# A nanobody against a bacterial glutaredoxin domain

The target is a bacterial glutaredoxin domain-containing protein: MKKIIIYSASWCPWCRKMKEFLNKLNLEYEERDVDQNLEWRNELFQKTGQMGIPVTIVIDNNDKEHLIIGYDPASLMEIISQEKNG

The starting design is a nanobody of 117 residues: DVQLVESGGGVVQPGGSLRLSCVASGYDDSVDFTGWYRQAPGKEREKVAHITASGKPNYADSAKGRFTISRDESKNTVYLQMNSLRPEDTAAYYCRAFDLEYITFYWGQGTLVTVSS

Modelled complex:
């Protein structure tokens, strides 16, 4: 796993929970606050077709992007497990 | 000790419907249902439907428009309503839960669904 990006906003409780889970796993991530940068808001829509947050993007060791829409720790672990097994 | 028990499988004709149930026992606040998976003979286990902690459903392309995942938190039960069933839906169906505390998945034993004429 090369990089994790989370699209978030400060008012978002589910975003906080997702960041807490990433921190629990000691995973580094880049936070993109969609209220602070319109380019990140546009980027979120281009990648996912929707404006809901959090959205977590995992870029794996093969440069494939995995999109996780919403607070979804199980999907994150599934992606990590695929790299370990694959 | 978390245990997941699936039920509701059976034999149906093409176009028929089944409702699968997954009941959890031995759980605490750190365990969430994550969804339904299936495995046809000779194939890898694949996701059918996923439900997030906030209740948001997500479906595999093969299930969209035909299957509905739902959760009854008062009974610790997750359902998969399967409509317009096809022979290619024939598989063992498993529910899965995720434990946030131990960072691990739990699987049920499976319930068999057979769709044939």
């Amino acid at each position: 796993m090369k990089k994790i990006i989370i699209y978030s906003a400060s008012w978002c409780p589910w975003c906080r929970k997702m960041k807490e889970f990433l921190n629990k796993l000691n995973l580094e991530y880049e936070e993109r606050d969609v209220d602070q940068n319109l380019e990140w808001r546009n980027e979120l829509f281009q990648k996912t077709g929707q404006m809901g947050i959090p959205v977590t993007i995992v870029i794996d060791n093969n440069d494939k992007e995995h999109l996780i829409i919403g607070y979804d720790p199980a999907s994150l672990m599934e992606i990590i497990s695929q790299e370990k097994n694959g | 000790d978390v245990q997941l028990v699936e039920s509701g499988g059976g034999v149906v004709q093409p176009g028929g419907s089944l409702r699968l149930s997954c009941v959890a026992s031995g759980y605490d606040d750190s365990v969430d249902f994550t969804g339904w998976y299936r495995q046809a003979p000779g194939k890898e286990r694949e996701k059918v439907a996923h439900i997030t902690a906030s209740g948001k459903p997500n479906y595999a392309d093969s299930a969209k428009g035909r299957f509905t995942i739902s959760r009854d938190e008062s009974k610790n039960t997750v359902y998969l309503q399967m409509n317009s069933l096809r022979p290619e839906d024939t598989a063992a169906y498993y529910c899965r839960a995720f434990d946030l505390e131990y960072i691990t998945f739990y699987w049920g034993q499976g319930t068999l669904v057979t769709v044939s004429s």

Residues are numbered sequentially along each chain, not by an antibody scheme. All structures and binding effects here come from calculation rather than experiment.

The binder's CDR3 loop lies against the target's helices, where Phe98, Leu100, Ile103 and Phe105 share a patch formed by target Phe21, Lys24, Leu25, Pro73, Ala74 and Met77. In CDR2, His50, Thr52, Ala53 and Ser54 meet target Asp72, Tyr71 and Trp14. Binder Thr34 touches target Ala74, while binder Tyr37 and Arg96 hold target Glu78 by a hydrogen bond and a salt bridge.

Each candidate makes one or more swaps in the parent sequence, meaning the best design so far, and is compared with it.

## CDR3 and the target's helices

Problem: What happens with valine in place of Leu100 in CDR3?

Solution: A large predicted gain, and this candidate becomes the parent sequence. Leucine rests on target Phe21 and Pro73, with a backbone hydrogen bond to target Lys24. Valine keeps only the proline contact, and binder Ile103 also leaves target Phe21. Contacts alone do not explain the gain; a compact side chain, branched near the backbone, may suit the loop's shape.

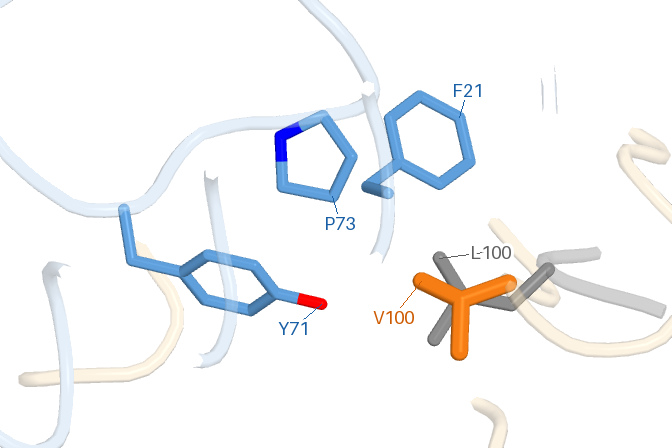
Valine in place of Leu100 near target Phe21, Tyr71 and Pro73, with the old side chain gray, the new one orange and target residues blue. The close-ups each come from a single predicted structure, whose polar contacts are dashed; the text follows the consensus of the predictions, so the two can differ.

Problem: How does CDR3 fare with leucine in place of Arg96, tyrosine in place of Ile103 and alanine in place of Phe105?

Solution: The calculation disfavors the set. Position 96 loses its salt bridge to target Glu78, position 105 leaves target Ala74 and Met77, and Tyr103 trades target Lys24 and Met77 for Leu25. The binder shifts, and a new salt bridge from its Asp32 to target Lys17 apparently cannot compensate. No single swap can be blamed.

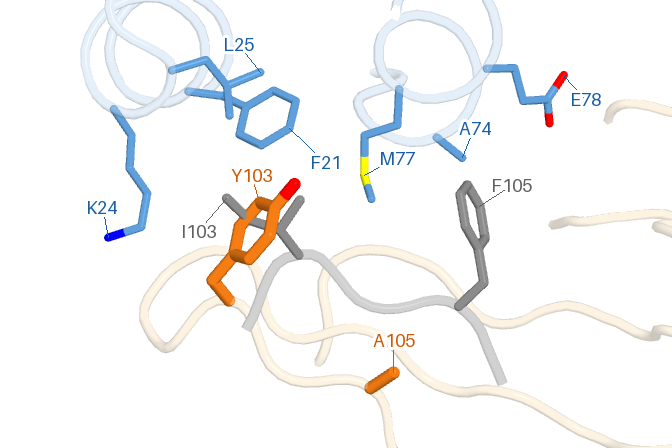
Tyrosine in place of Ile103 and alanine in place of Phe105, near target Lys24, Leu25, Ala74 and Met77.

Problem: What follows from histidine in place of Thr52, tryptophan in place of Lys56 and tyrosine in place of Phe98?

Solution: A large predicted loss. In the parent, Thr52 touches target Asp72, Lys56 grazes target Ile69, and Phe98 sits among target Phe21, Pro73, Ala74 and Met77. All three side chains grow, which may crowd the interface, but the candidate cannot be placed reliably enough to tell.

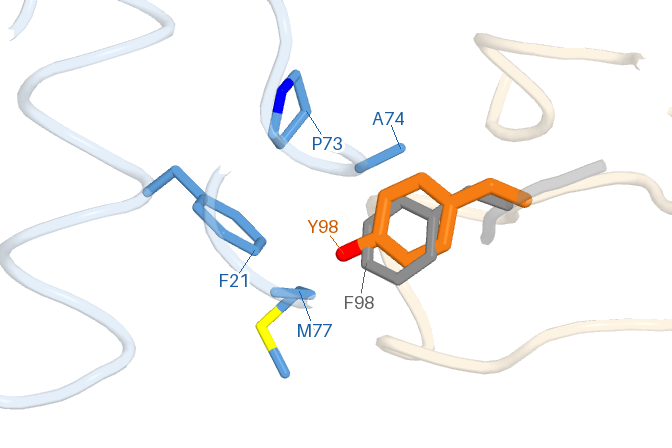
Tyrosine in place of Phe98, with target Phe21, Pro73, Ala74 and Met77.

## CDR2 and the loop around target Tyr71

Problem: What is the effect of glycine in place of Ala53 in CDR2?

Solution: Predicted binding is about the same, so the parent stays. Alanine presses against target Trp14 and Tyr71, whereas glycine forms a hydrogen bond with that tyrosine, backbone to backbone. The exchange seems roughly even.

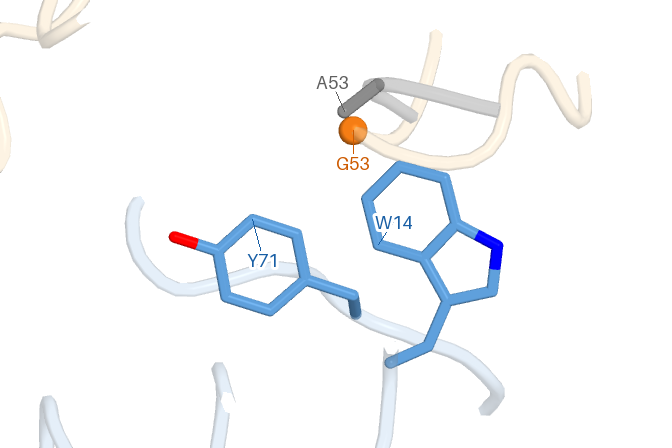
Glycine in place of Ala53, beside target Trp14 and Tyr71.

Problem: How about histidine in place of Thr52, serine in place of Ala53 and isoleucine in place of Phe98?

Solution: This candidate is strongly disfavored by the calculation. The binder shifts, His52 moves from target Asp72 to Trp14 and Tyr71, and Ser53 finds no lasting contact. Ile98 keeps target Ala74 and Met77 but misses Phe21 and Pro73. A ring may be needed to span that patch, though the swaps cannot be judged separately.

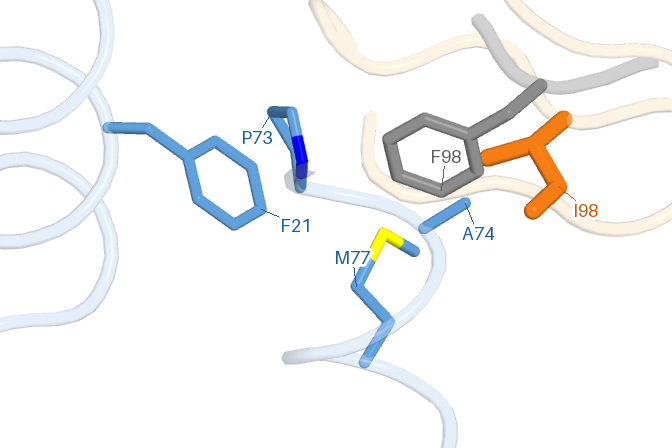
Isoleucine in place of Phe98, with target Phe21, Pro73, Ala74 and Met77.

Problem: What does asparagine in place of Thr52 do?

Solution: The prediction hardly moves, and the parent is kept. Asparagine retains the contact with target Asp72 and adds a hydrogen bond to the backbone of target Ile69. Binder Ala53 also gains a backbone bond to target Tyr71. New hydrogen bonds need not pay, perhaps because they replace bonds to water.

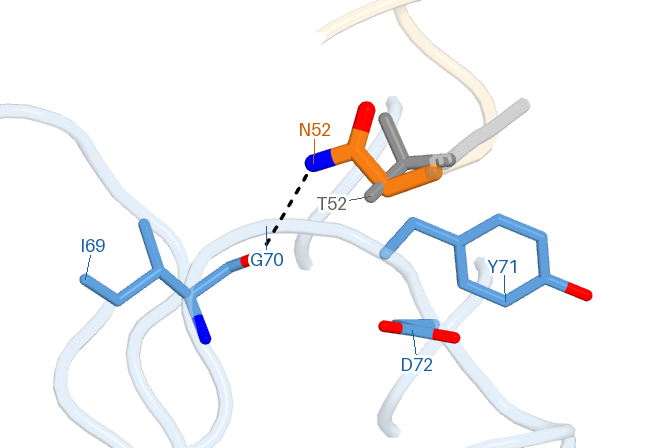
Asparagine in place of Thr52, along target Ile69, Gly70, Tyr71 and Asp72.

Problem: What comes of combining asparagine in place of Thr52, glycine in place of Ala53 and arginine in place of Lys56?

Solution: The calculation favors this candidate, and all three swaps enter the parent sequence. Asn52 and Gly53 bond to the backbone of target Ile69 and Tyr71 respectively, and Arg56 lies against target Ile69, which lysine only brushes. The first two are neutral singly and arginine is never tested alone, so the gain could come from arginine or from cooperation.

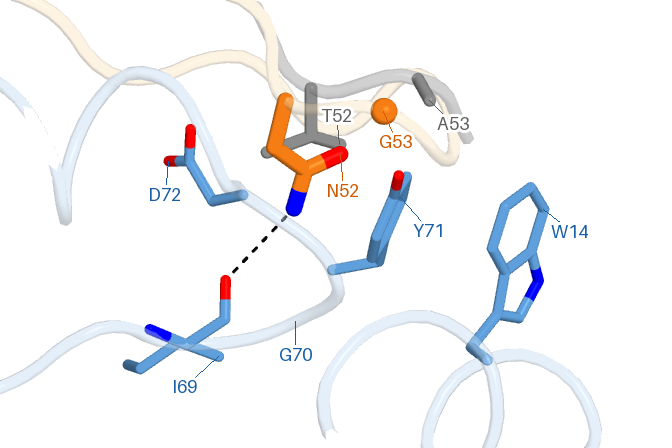
Asparagine in place of Thr52 and glycine in place of Ala53, near target Trp14, Ile69, Tyr71 and Asp72.

Problem: How does leucine in place of Asn52 compare?

Solution: It brings a predicted loss. Leucine is similar in size and still touches target Asp72, but has no amide to bond with the backbone of target Ile69. Binder Lys47 also loses a salt bridge to target Glu78, and binder His50 a bond to target Ser75, despite new contacts elsewhere. This polar spot seems to suit a polar side chain.

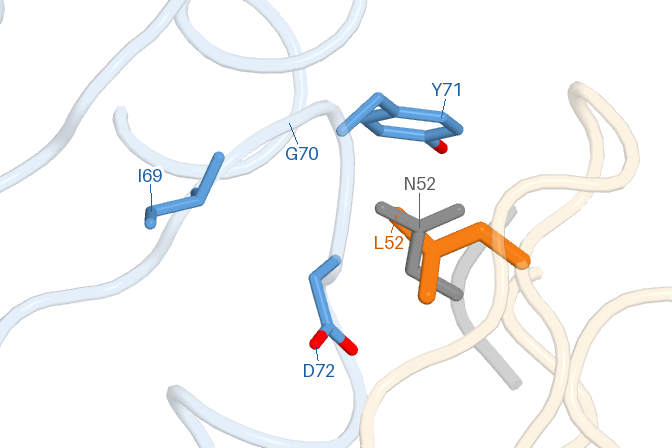
Leucine in place of Asn52, along target Ile69, Gly70, Tyr71 and Asp72.

## The hydrophobic patch and its edge

Problem: Does isoleucine in place of Val100 matter?

Solution: The calculation finds little difference, so valine stays. In the current parent, valine touches both target Phe21 and Pro73, and isoleucine does likewise. Binder Ile103 regains target Phe21, while the bonds from binder Asn52 to target Ile69 and binder Glu101 to target Lys24 disappear. Isoleucine shares valine's branching near the backbone, which may be why it is tolerated.

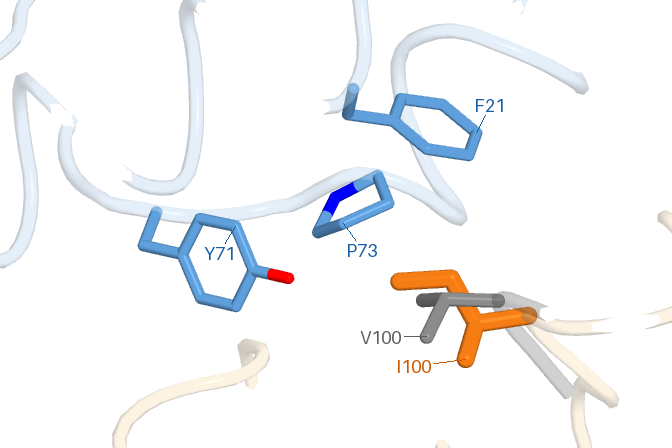
Isoleucine in place of Val100, near target Phe21, Tyr71 and Pro73.

Problem: What happens with tyrosine in place of Phe105 in CDR3?

Solution: The predicted loss is large. Phenylalanine sits against target Ala74 and Met77, but tyrosine only skims them and target Glu78. The added hydroxyl probably keeps the ring from settling on this nonpolar surface.

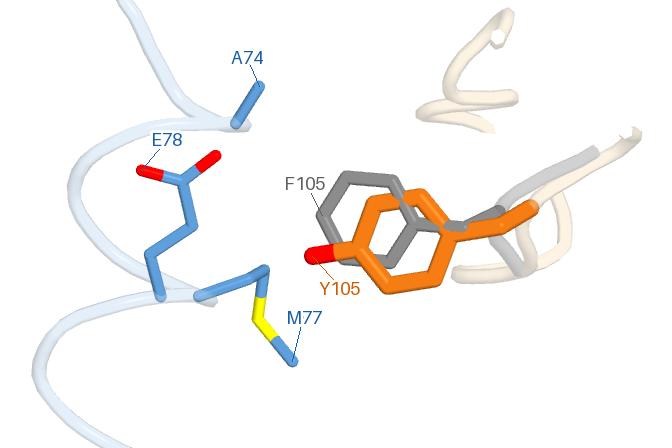
Tyrosine in place of Phe105, near target Ala74, Met77 and Glu78.

Problem: What about phenylalanine in place of Val100?

Solution: The swap is disfavored by the calculation. The ring keeps target Phe21 but loses Pro73, and binder His50 and Asn52 lose their bonds to target Ser75 and Ile69. Extra bulk here may disturb how the whole binder sits.

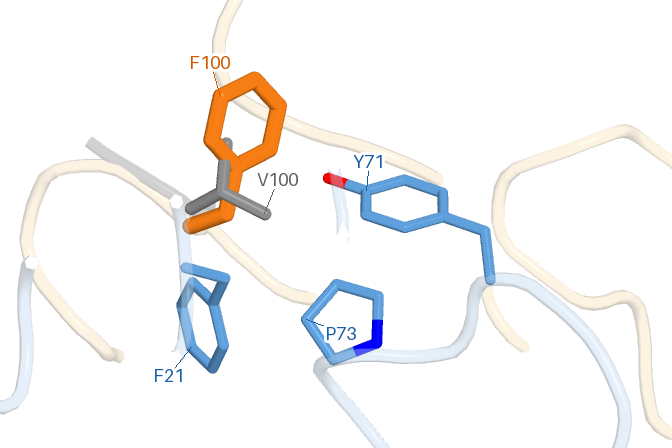
Phenylalanine in place of Val100, near target Phe21, Tyr71 and Pro73.

Problem: Back in CDR2, what does aspartate in place of Gly53 do?

Solution: A loss is predicted. Aspartate touches target Tyr71 but gives up glycine's backbone bond to it, and binder Ser54 leaves target Trp14. Since glycine and alanine are both tolerated, a larger, charged group probably fits poorly against these aromatic residues.

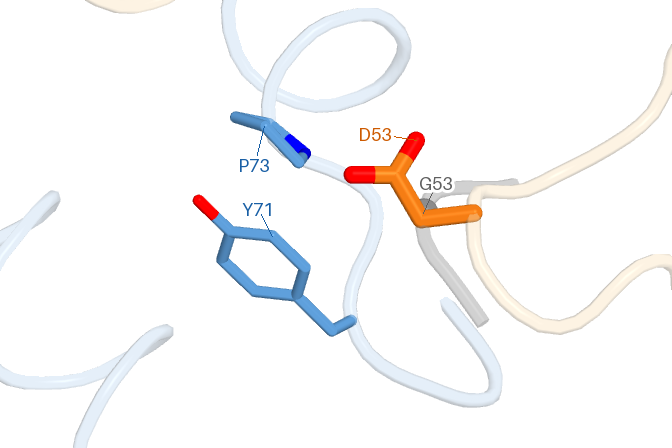
Aspartate in place of Gly53, near target Tyr71 and Pro73.

Problem: How does valine in place of Phe105 fare?

Solution: The calculation disfavors it. Valine is hydrophobic, but holds no persistent contact with the target. It is probably too short to reach target Ala74 and Met77 as the ring does.

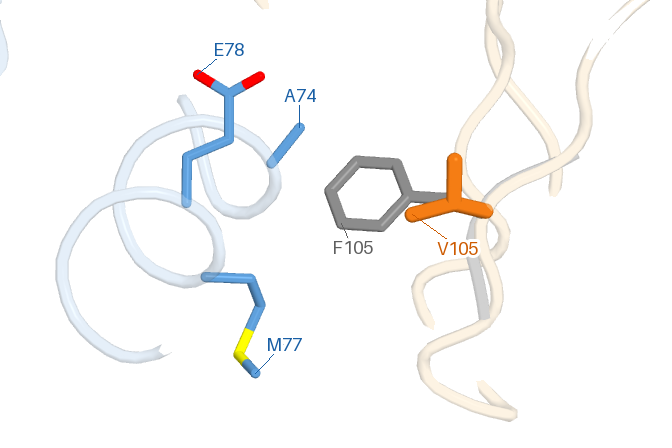
Valine in place of Phe105, near target Ala74, Met77 and Glu78.

Problem: And leucine in place of Phe105?

Solution: Here the predicted loss is large. Leucine merely brushes target Ala74 and loses Met77. The contacts do not explain why it trails valine, but together with tyrosine these results suggest a need for a flat, wholly nonpolar ring.

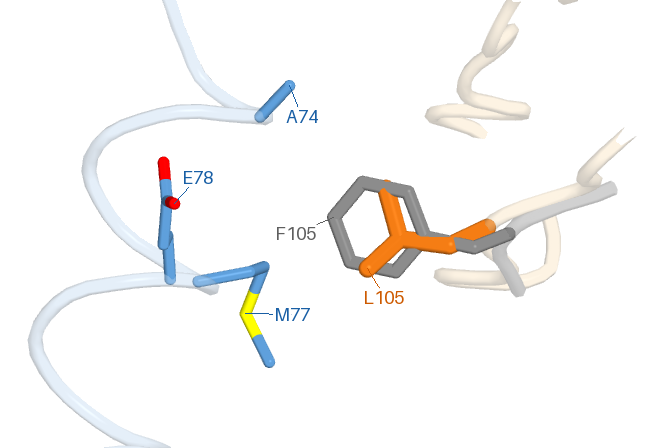
Leucine in place of Phe105, near target Ala74, Met77 and Glu78.

## Across the CDR2 and CDR3 surfaces

Problem: What is the effect of glutamate in place of Ser54 in CDR2?

Solution: A predicted gain, and Glu54 joins the parent sequence. Serine touches only target Trp14. Glutamate keeps that contact, extends along target Gly70 and Tyr71, and hydrogen bonds to the tyrosine's backbone. Its length probably lets it both pack and reach a polar partner.

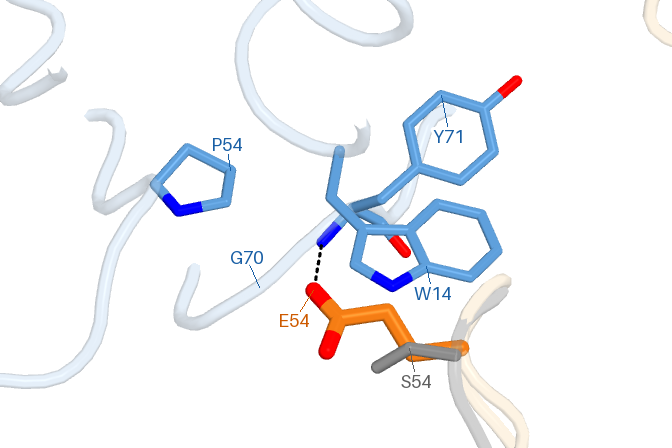
Glutamate in place of Ser54, with target Trp14, Pro54, Gly70 and Tyr71.

Problem: What follows from tyrosine in place of Thr34 in CDR1, tryptophan in place of Ile103 and leucine in place of Phe105?

Solution: The calculation strongly disfavors the trio. Tyr34 loses target Ala74, and Trp103 trades target Met77 for Phe21. Leu105 does touch target Ala74, Met77 and Glu78 here, but binder Lys47 and His50 lose their links to target Glu78 and Ser75. Leucine at 105 is costly alone in the previous parent, so it may contribute.

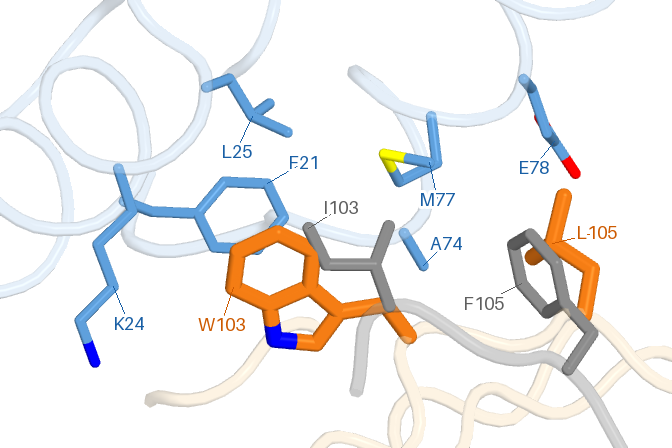
Tryptophan in place of Ile103 and leucine in place of Phe105, near target Phe21, Leu25, Ala74 and Met77.

Problem: What happens with lysine in place of His50, lysine in place of Asn52 and aspartate in place of Val100?

Solution: Together they give a predicted loss. Lys50 exchanges target Asp72 for a salt bridge with target Glu78, and Asp100 adds hydrogen bonds to target Lys24 and Tyr71. However, Lys52 drops the bond to target Ile69, while binder Gly53 loses its bond to target Tyr71 and binder Glu54 leaves target Trp14. The added charges seem not to repay the loosened CDR2.

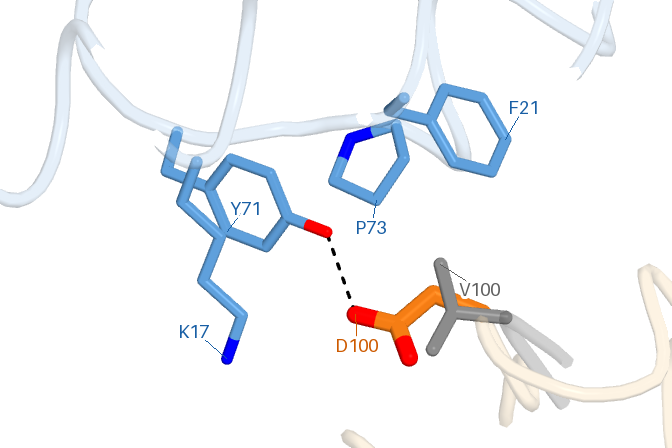
Aspartate in place of Val100, near target Lys17, Phe21, Tyr71 and Pro73.

Problem: With Glu54 in the parent, how does leucine in place of Asn52 fare?

Solution: The calculation now disfavors it strongly. Leucine lacks the bond to target Ile69 and scarcely meets that residue or target Tyr71 and Asp72. Binder Glu54 loses its packing on target Tyr71, and binder His50 its bond to target Ser75. Asn52 may help position its neighbours.

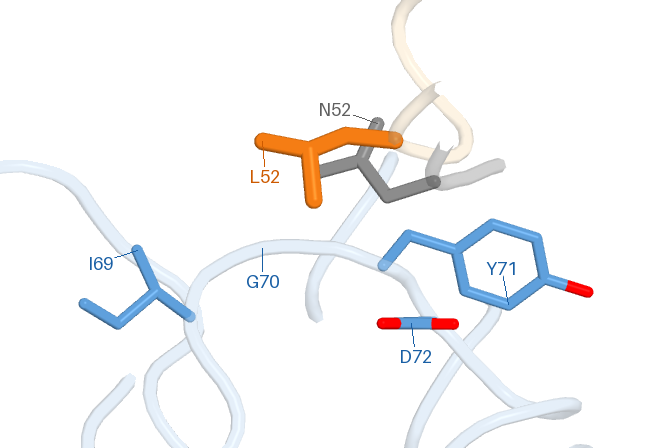
Leucine in place of Asn52, beside target Ile69, Gly70, Tyr71 and Asp72.

Problem: What does aspartate in place of Val100 do by itself?

Solution: It too is a predicted loss. Aspartate keeps valine's contacts with target Phe21 and Pro73, and adds a backbone bond to target Lys24 and a hydrogen bond to target Tyr71. Stripping water from a charge beside nonpolar residues probably costs more than these bonds return.

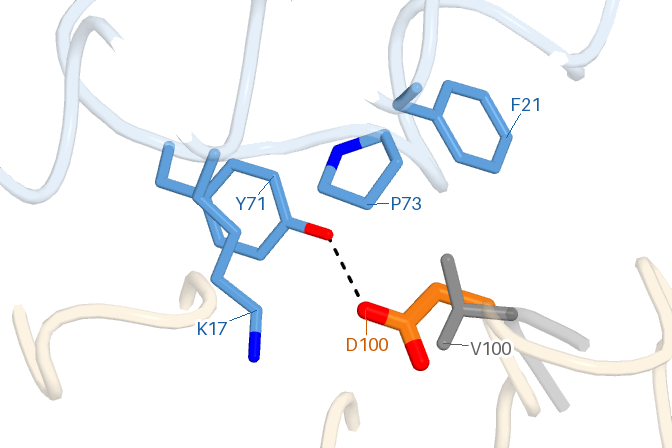
Aspartate in place of Val100, beside target Lys17, Phe21, Tyr71 and Pro73.

## What this target wants from a binder

The best design carries Asn52, Gly53, Glu54, Arg56 and Val100. It shows a large predicted gain over the start, and its interface is modelled with confidence.

Its sequence is: DVQLVESGGGVVQPGGSLRLSCVASGYDDSVDFTGWYRQAPGKEREKVAHINGEGRPNYADSAKGRFTISRDESKNTVYLQMNSLRPEDTAAYYCRAFDVEYITFYWGQGTLVTVSS

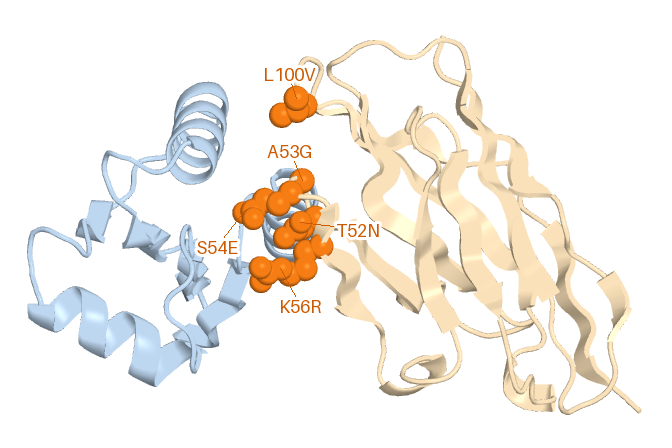
The whole final complex, with the target pale blue, the binder pale orange and side chains that differ from the start as orange spheres.

On the target's helical patch, the predictions favor nonpolar CDR3 side chains of particular shapes. Position 100 does best with valine or isoleucine against target Phe21 and Pro73, and position 105 with phenylalanine against target Ala74 and Met77. Binder Phe98 and Ile103 complete the patch, though they are only changed alongside other swaps.

Along target Ile69 to Asp72, the predictions favor a CDR2 that bonds to the backbone: asparagine at 52, glycine at 53 and the longer glutamate at 54, accompanied by arginine at 56. The best model also keeps binder His50 on target Asp72 and Ser75, and binder Tyr37, Lys47 and Arg96 around target Glu78.

The predictions argue against leucine, phenylalanine or aspartate at 100, tyrosine, valine or leucine at 105, leucine at 52 and aspartate at 53. Throughout, they appear to reward side chains that fit their surroundings more than they reward extra contacts.